User: The target is a DUF3822 family protein from Flavobacteriales: MKLIQMGIGLKITQKINNSKDNINNNTLSIHINENWVVFCLFSQEKLIDIDKVVFLAKKTPTFLLKTIKKYIKSITETKAPKAVKLIYYDKSSTLVPSVLFDKKNSLNFLKYNTNIKINDLAANESILNNEVTNVFIPYVNINNYIFDKFKTFDFFHYSSLLIQLLSLEISDNFSEKFFLNLNDGFIDVLYFKNKKLEFYNTFDHSCNEDILYYLLFCLNQLNLNPDKTHVACSGNISLDSKIYELLYTYVRNVELLNFDEIEGVNSDIIKSNILFRNF

The starting minibinder is: MEYFLSEEEQEEEYRKLKSLQEAILEILKSEEDKKELREIIEEGLELIKKGFSPKAYILSQLRKFAEKIEKR

Structure prediction before any mutation:
Amino acid sequence: MKLIQMGIGLKITQKINNSKDNINNNTLSIHINENWVVFCLFSQEKLIDIDKVVFLAKKTPTFLLKTIKKYIKSITETKAPKAVKLIYYDKSSTLVPSVLFDKKNSLNFLKYNTNIKINDLAANESILNNEVTNVFIPYVNINNYIFDKFKTFDFFHYSSLLIQLLSLEISDNFSEKFFLNLNDGFIDVLYFKNKKLEFYNTFDHSCNEDILYYLLFCLNQLNLNPDKTHVACSGNISLDSKIYELLYTYVRNVELLNFDEIEGVNSDIIKSNILFRNF
Amino acid sequence: MEYFLSEEEQEEEYRKLKSLQEAILEILKSEEDKKELREIIEEGLELIKKGFSPKAYILSQLRKFAEKIEKR
Repeated sequence: MKLIQMGIGLKITQKINNSKDNINNNTLSIHINENWVVFCLFSQEKLIDIDKVVFLAKKTPTFLLKTIKKYIKSITETKAPKAVKLIYYDKSSTLVPSVLFDKKNSLNFLKYNTNIKINDLAANESILNNEVTNVFIPYVNINNYIFDKFKTFDFFHYSSLLIQLLSLEISDNFSEKFFLNLNDGFIDVLYFKNKKLEFYNTFDHSCNEDILYYLLFCLNQLNLNPDKTHVACSGNISLDSKIYELLYTYVRNVELLNFDEIEGVNSDIIKSNILFRNF
Repeated sequence: MEYFLSEEEQEEEYRKLKSLQEAILEILKSEEDKKELREIIEEGLELIKKGFSPKAYILSQLRKFAEKIEKR
């Protein structure tokens, strides 16, 4: 682990297998949160570099752009990546059945959120075979910069990617599946029944006991028995973690999903996240 | 052990439900559908007043509501 103070935050860099195989085919994914930014550089489908900048306090989109500009400048002195993807990793999104969604009024689905400004534009994503639409606000300044620099790029809300990724973990033999995904400082709770998303919520936490509380709260709200329900966990959790020990004490059937296809990321250095992959 | 939304969280959830209500009302054609939507939202608002997150209830009820509309 290498900690470098860059005047805008703490940079954590982890070099992964086969550094710099072929820079011409690289894909860059930028995960954007008010408290951190993560840069994932892929050669074809392999993660070759991961850089995390952690902030001491929440940052504005202007400051986040400054961080992104600095990173982009540092890597484009040789050759630019072929593809750029922005992943907006905040909790401000709204899921709505697609039949109830109207593109003409996208911003109205987020109208009263405290972080929305007059010039913001809503984006939407159709997921789960167009049955659900996810509405969110990208940072226009960041989208514009990336467009100006690279001309084309993709951008997503993290929850759209998460929901679709986890939906693939539902066996044809199961009518229902419960997921707990652990991020850095918050969790996602998902419940699928008959291949349909029945529940999705996020919860901030400050300790492991908060995670257990929210898990048990959600099970109770869904009328699910913690002695019978299988809870599939992903993200920042492992068999030897304290959170796993805690969950296992109160929920009889806890399993860890296997997403080990992200080789080389050391969870002691950069907390594990299943979205640090090439989409 | 009981968990309640903080006052700040309650206010954020209230604003999200009002946004959702207004946006969906713009697309509904029948007064019966508008009335049903308002009832769903009102129940979610009552959950917020009690300190509970309405998200599970609202998503579930909106899915059922959407299915009724699609079948017509």

Reply: All structures and outcomes here are computed predictions, and none is confirmed by experiment.

User: In the first round, how would you describe the impact of the binder mutations Ile27→Trp + Ile69→Thr on binding?

Reply: Negative, the prediction suggests. Position 27 in helix 1 gains a bulky ring, and position 69 in helix 3 becomes smaller and more polar. Neither design is placed reliably on the target, so contacts cannot explain the drop. The starting design remains the current lead.

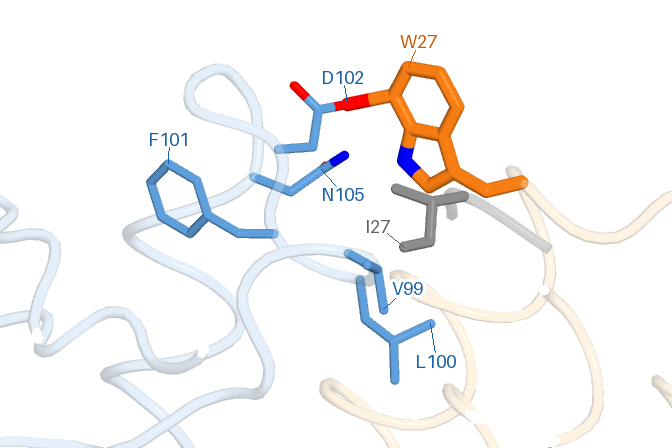
Ile27→Trp near target Val99, Leu100, Phe101, Asp102 and Asn105, with the old side chain gray, the new one orange and target residues blue. Throughout, dashed lines are the polar contacts of just the one model drawn; only those that persist from model to model count as bonds in the text.

User: If the Ala23→His + Leu62→Tyr variant were made, would it lose grip on the target?

Reply: Yes, its grip is predicted to loosen. Both mutations introduce larger, partly polar rings, in helix 1 and helix 3 respectively. The binding position stays uncertain, so I cannot single out either one, and both are dropped.

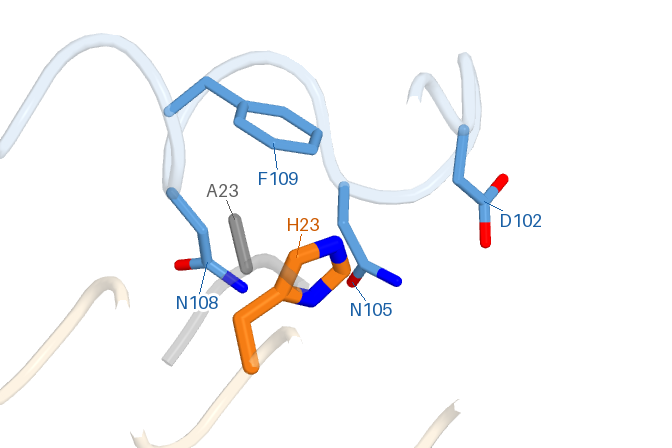
Ala23→His near target Asp102, Asn105, Asn108 and Phe109.

User: Is Arg15→Gly + Glu70→Trp better, worse or the same as the current lead for binding?

Reply: About the same, as modelled. Helix 1 trades a positive charge for flexible glycine, and helix 3 trades a negative charge for a large aromatic. No dependable interface emerges, and the lead is unchanged.

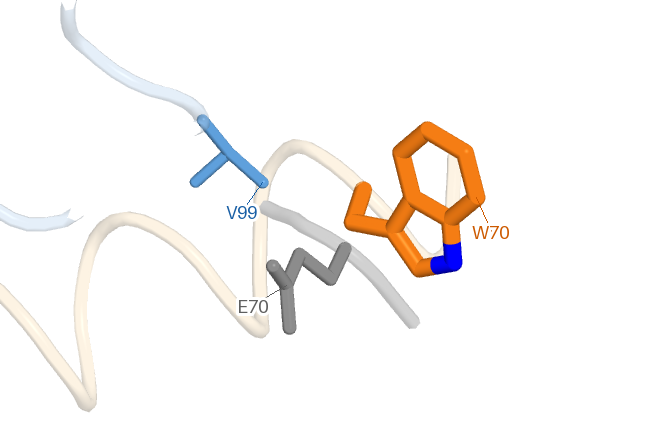
Glu70→Trp near target Val99.

User: What impact does Phe4→Met + Ala23→Leu have?

Reply: Most likely a negative one on predicted binding. A flexible chain replaces a ring in the binder's opening loop, while position 23 gains hydrophobic bulk. There are no trustworthy contacts to interpret, and neither mutation is kept.

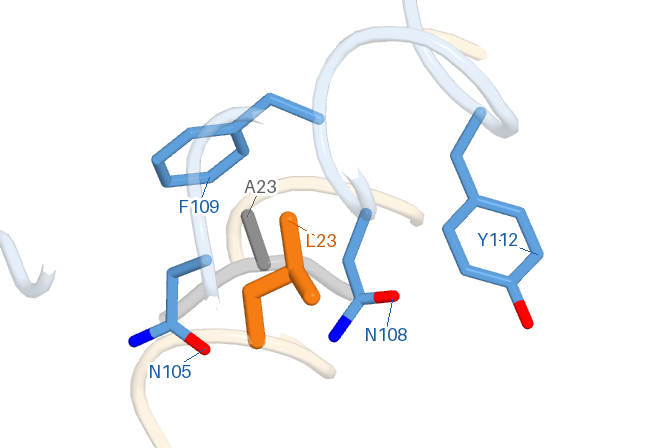
Ala23→Leu near target Asn105, Asn108, Phe109 and Tyr112.

User: Would Tyr3→Phe + Phe4→Glu lose grip?

Reply: No, its computed grip stays about the same. The opening loop loses a hydroxyl and swaps a ring for an acid, but where the binder sits remains unresolved. The starting design stays.

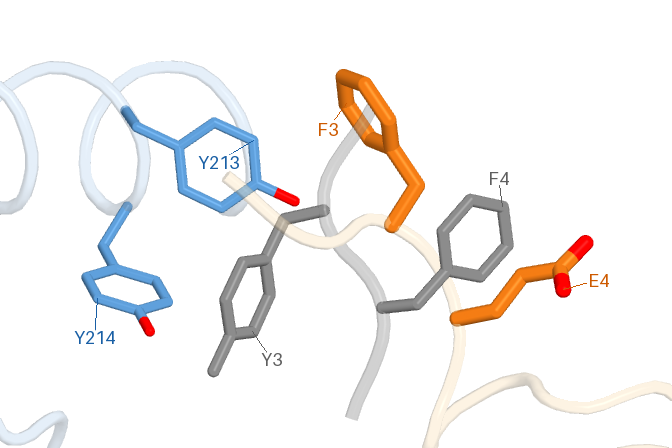
Tyr3→Phe + Phe4→Glu near target Tyr213 and Tyr214.

User: Is Arg15→Phe + Ile27→Tyr better, worse or the same?

Reply: Worse, by prediction, so it is set aside. Helix 1 gains two aromatics without finding a clear place on the target. This is another loss with a ring at position 27, though the partner mutation could be responsible.

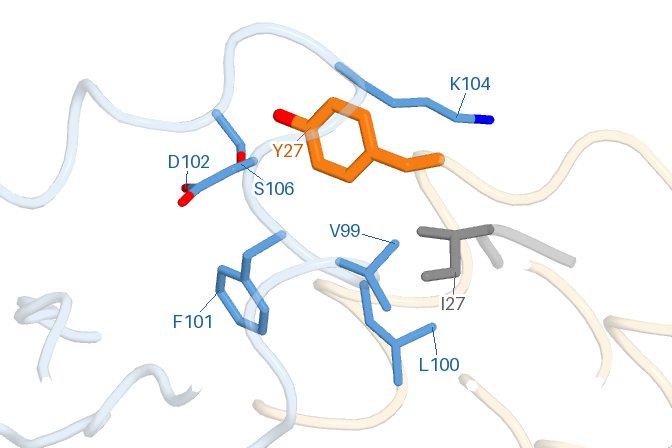
Ile27→Tyr near target Val99, Leu100, Phe101, Asp102, Lys104 and Ser106.

User: How would you describe the impact of Ala23→Leu + Leu62→Ala?

Reply: Negative for modelled binding. The pair adds hydrophobic bulk to helix 1 and removes it from helix 3. That could disturb the binder's own packing, but the complex is too uncertain to show a cause. The lead does not change.

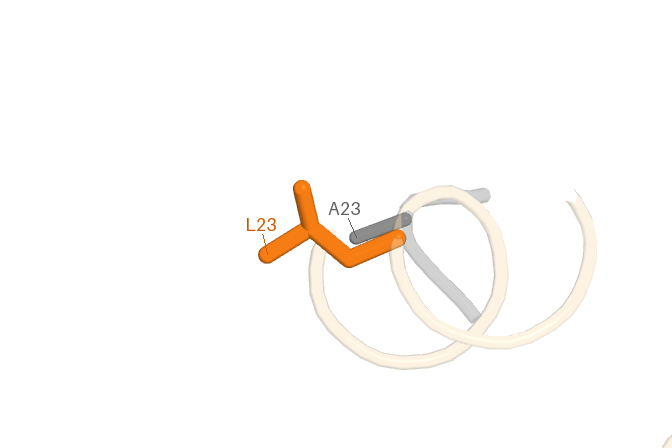
Ala23→Leu, with the old binder laid onto the new pose and no target residue close enough to draw.

User: If Tyr3→Val + Ile27→Tyr were made, would it lose grip?

Reply: Yes, a looser grip is expected. The loop loses a ring and position 27 gains one, again without a reliable interface. Every pair with an aromatic at 27 has fared worse, which hints that bulk is unwelcome there. The starting design is still the current lead.

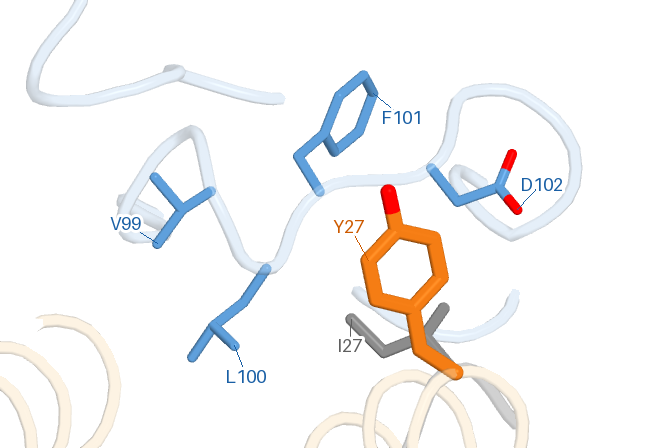
Ile27→Tyr near target Val99, Leu100, Phe101 and Asp102.

User: Is Ser53→Asp + Leu59→Trp better, worse or the same?

Reply: Far better in predicted binding, and it becomes the current lead. The binder now has a well-defined position. Its Asp53, in a loop, hydrogen-bonds to target Asn201, rests against Phe217 and Gln221, and makes a backbone hydrogen bond to Gln221.

Binder Trp59, in helix 3, nestles against target Leu95, Val96, Pro97, Val132 and Glu198, and hydrogen-bonds to the backbone of Leu197. Tryptophan plausibly suits this largely hydrophobic patch because it offers both a broad ring and an NH donor, which leucine's side chain lacks. The mutations arrive together, so their contributions cannot be separated.

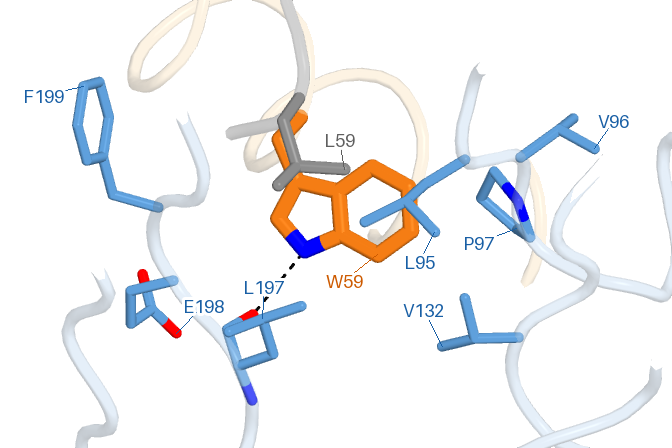
Leu59→Trp near target Leu95, Val96, Pro97, Val132, Leu197, Glu198 and Phe199.

User: What is the impact of adding Ile27→Val + Ser60→His?

Reply: Positive, according to the prediction, and both are carried forward. Binder Ile27 lies against target Phe101 and Asp102, whereas the shorter valine meets Leu100 and Asp102. In helix 3, binder Ser60 has no lasting target contact, while histidine just grazes target Glu198. A preference for a compact side chain at 27 would fit the earlier rounds, but this pair does not isolate it.

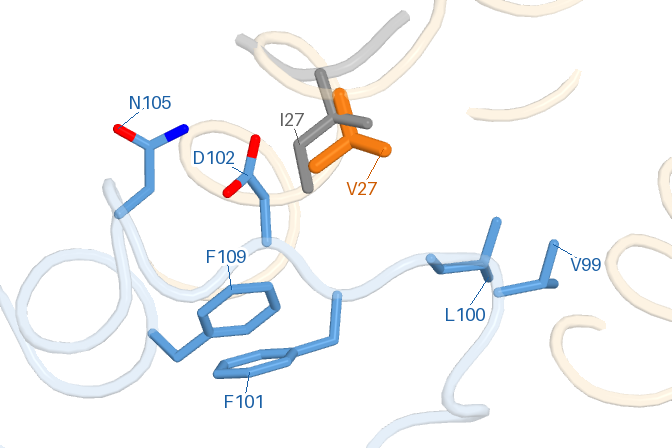
Ile27→Val near target Val99, Leu100, Phe101, Asp102, Asn105 and Phe109.

User: Would Ser19→Trp + Glu22→Met lose grip?

Reply: No, its modelled grip is about the same, and the lead stands. In helix 1, binder Ser19 touches target Leu110 and hydrogen-bonds to the backbone of Lys111 and Tyr112; tryptophan instead leans on those last two residues. Binder Glu22 forms a salt bridge with target Lys111 and a hydrogen bond with Tyr112, while methionine makes no steady contact.

Elsewhere, binder Lys16 replaces Lys18 against target Tyr112, and binder Ala56 leaves target Gln221. The new ring may offset the lost polar bonds, or those bonds may contribute little.

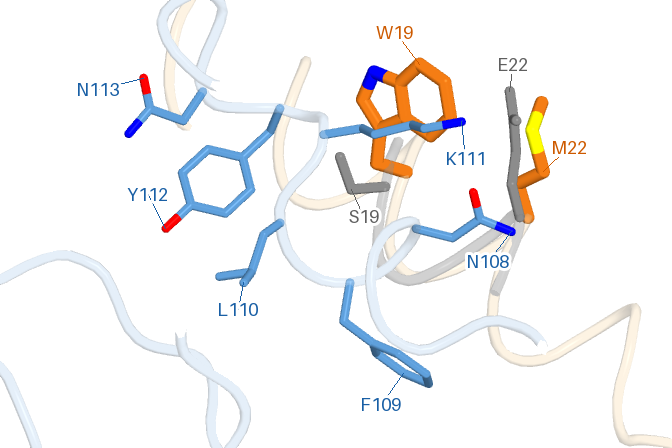
Ser19→Trp + Glu22→Met beside the target stretch from Asn108 to Asn113.

User: Is Ser19→Leu + Ala23→Asn better, worse or the same as the current lead?

Reply: Far worse, as computed, so it is discarded. Binder Leu19 contacts target Lys111 and Tyr112 without serine's hydrogen bonds. Binder Asn23 keeps alanine's contacts with target Asn108 and Phe109 and adds a hydrogen bond to the Asn108 backbone. Binder Glu22 loses its salt bridge and hydrogen bond, and Lys16 again takes over from Lys18. In helix 3, His60 gains a hydrogen bond to target Glu198, and binder Arg63 reaches target Lys196.

New hydrogen bonds evidently do not guarantee improvement. The previous round tolerates similar losses at 19 and 22, so I suspect the larger residue at 23, although leucine may simply compensate less well than tryptophan.

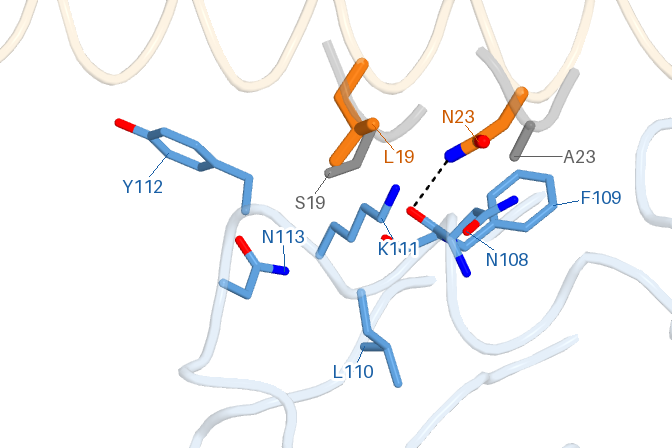
Ser19→Leu + Ala23→Asn beside the target stretch from Asn108 to Asn113.

User: How would you describe the impact of Tyr3→Ser + Ala23→Leu?

Reply: Strongly negative for predicted binding, and neither is kept. Binder Tyr3 sits against target Tyr213 and Phe217, aromatic contacts that the small serine gives up. Binder Leu23 still meets target Asn108 and Phe109 and also reaches Asn105.

Contacts shift along helix 1 as well. Target Tyr112 exchanges binder Arg15 and Lys18 for Lys16, Leu17 and Leu20, and binder Ser19 parts from target Leu110. Leucine may push the helix out of its close fit, but the missing tyrosine could matter as much.

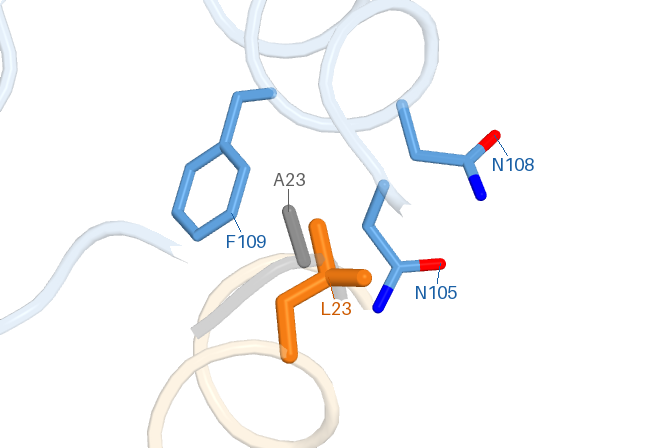
Ala23→Leu near target Asn105, Asn108 and Phe109.

User: If Lys16→Trp + Gln21→Glu were made, would it lose grip?

Reply: No, its grip is predicted to tighten, making it the current lead. Both positions lie in helix 1. Binder Lys16 only brushes target Asn113, and tryptophan makes similarly faint contact with Thr94 and Asn113. Neither residue at 21 steadily engages the target, so local contacts do little to explain the gain.

Farther away, binder Tyr3 picks up target Asn220, binder Leu5 meets target Phe217, and binder Glu9 hydrogen-bonds to target Tyr214, while binder Ala56 loses target Gln221. The benefit may come indirectly, from a small change in how the binder sits.

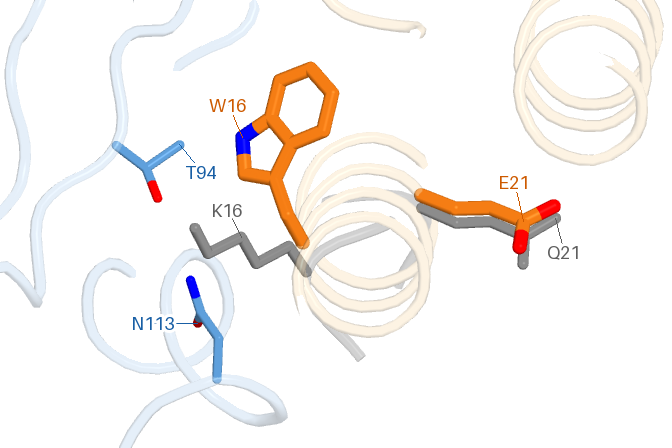
Lys16→Trp + Gln21→Glu, with target Thr94 and Asn113.

User: Which design is best overall?

Reply: The one carrying Lys16→Trp + Gln21→Glu + Ile27→Val + Ser53→Asp + Leu59→Trp + Ser60→His. It is predicted to bind far better than the start, with a confidently modelled interface.

Its sequence is: MEYFLSEEEQEEEYRWLKSLEEAILEVLKSEEDKKELREIIEEGLELIKKGFDPKAYIWHQLRKFAEKIEKR

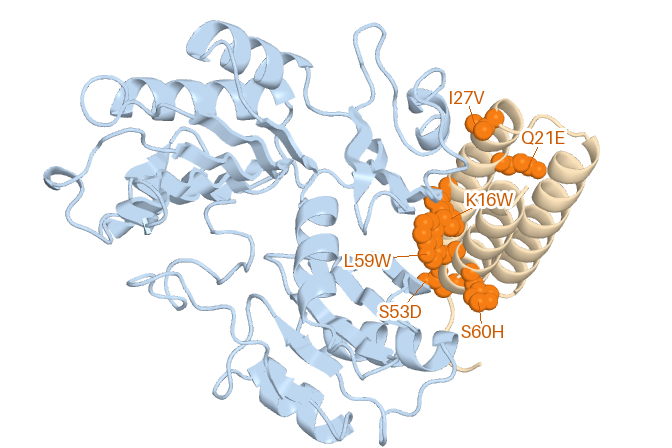
The whole final complex, with the target pale blue, the binder pale orange and side chains that differ from the start as orange spheres.

User: What does this target want from a binder?

Reply: The predictions favor a large aromatic with a hydrogen-bond donor at binder position 59, against the target patch around Val96 and Pro97, together with a short acceptor such as aspartate at 53 for target Asn201. They favor hydrophobic cover for target Val99 and Leu100, supplied by binder Ile24, Val27, Leu62, Phe65, Ala66 and Ile69. Polar partners border that patch, with binder His60 hydrogen-bonding to target Glu198 and binder Arg63 forming a salt bridge with it.

The favored design also keeps an aromatic at binder position 3 against target Tyr213 and Phe217, and a small alanine at 23 against target Asn108 and Phe109. Binder Arg15, Ser19 and Glu22 hydrogen-bond to target Tyr112, though 19 and 22 can tolerate some change.

The predictions argue against enlarging position 23, placing an aromatic at 27, or stripping the ring from 3. Each of these lessons is an inference from mutations made in pairs.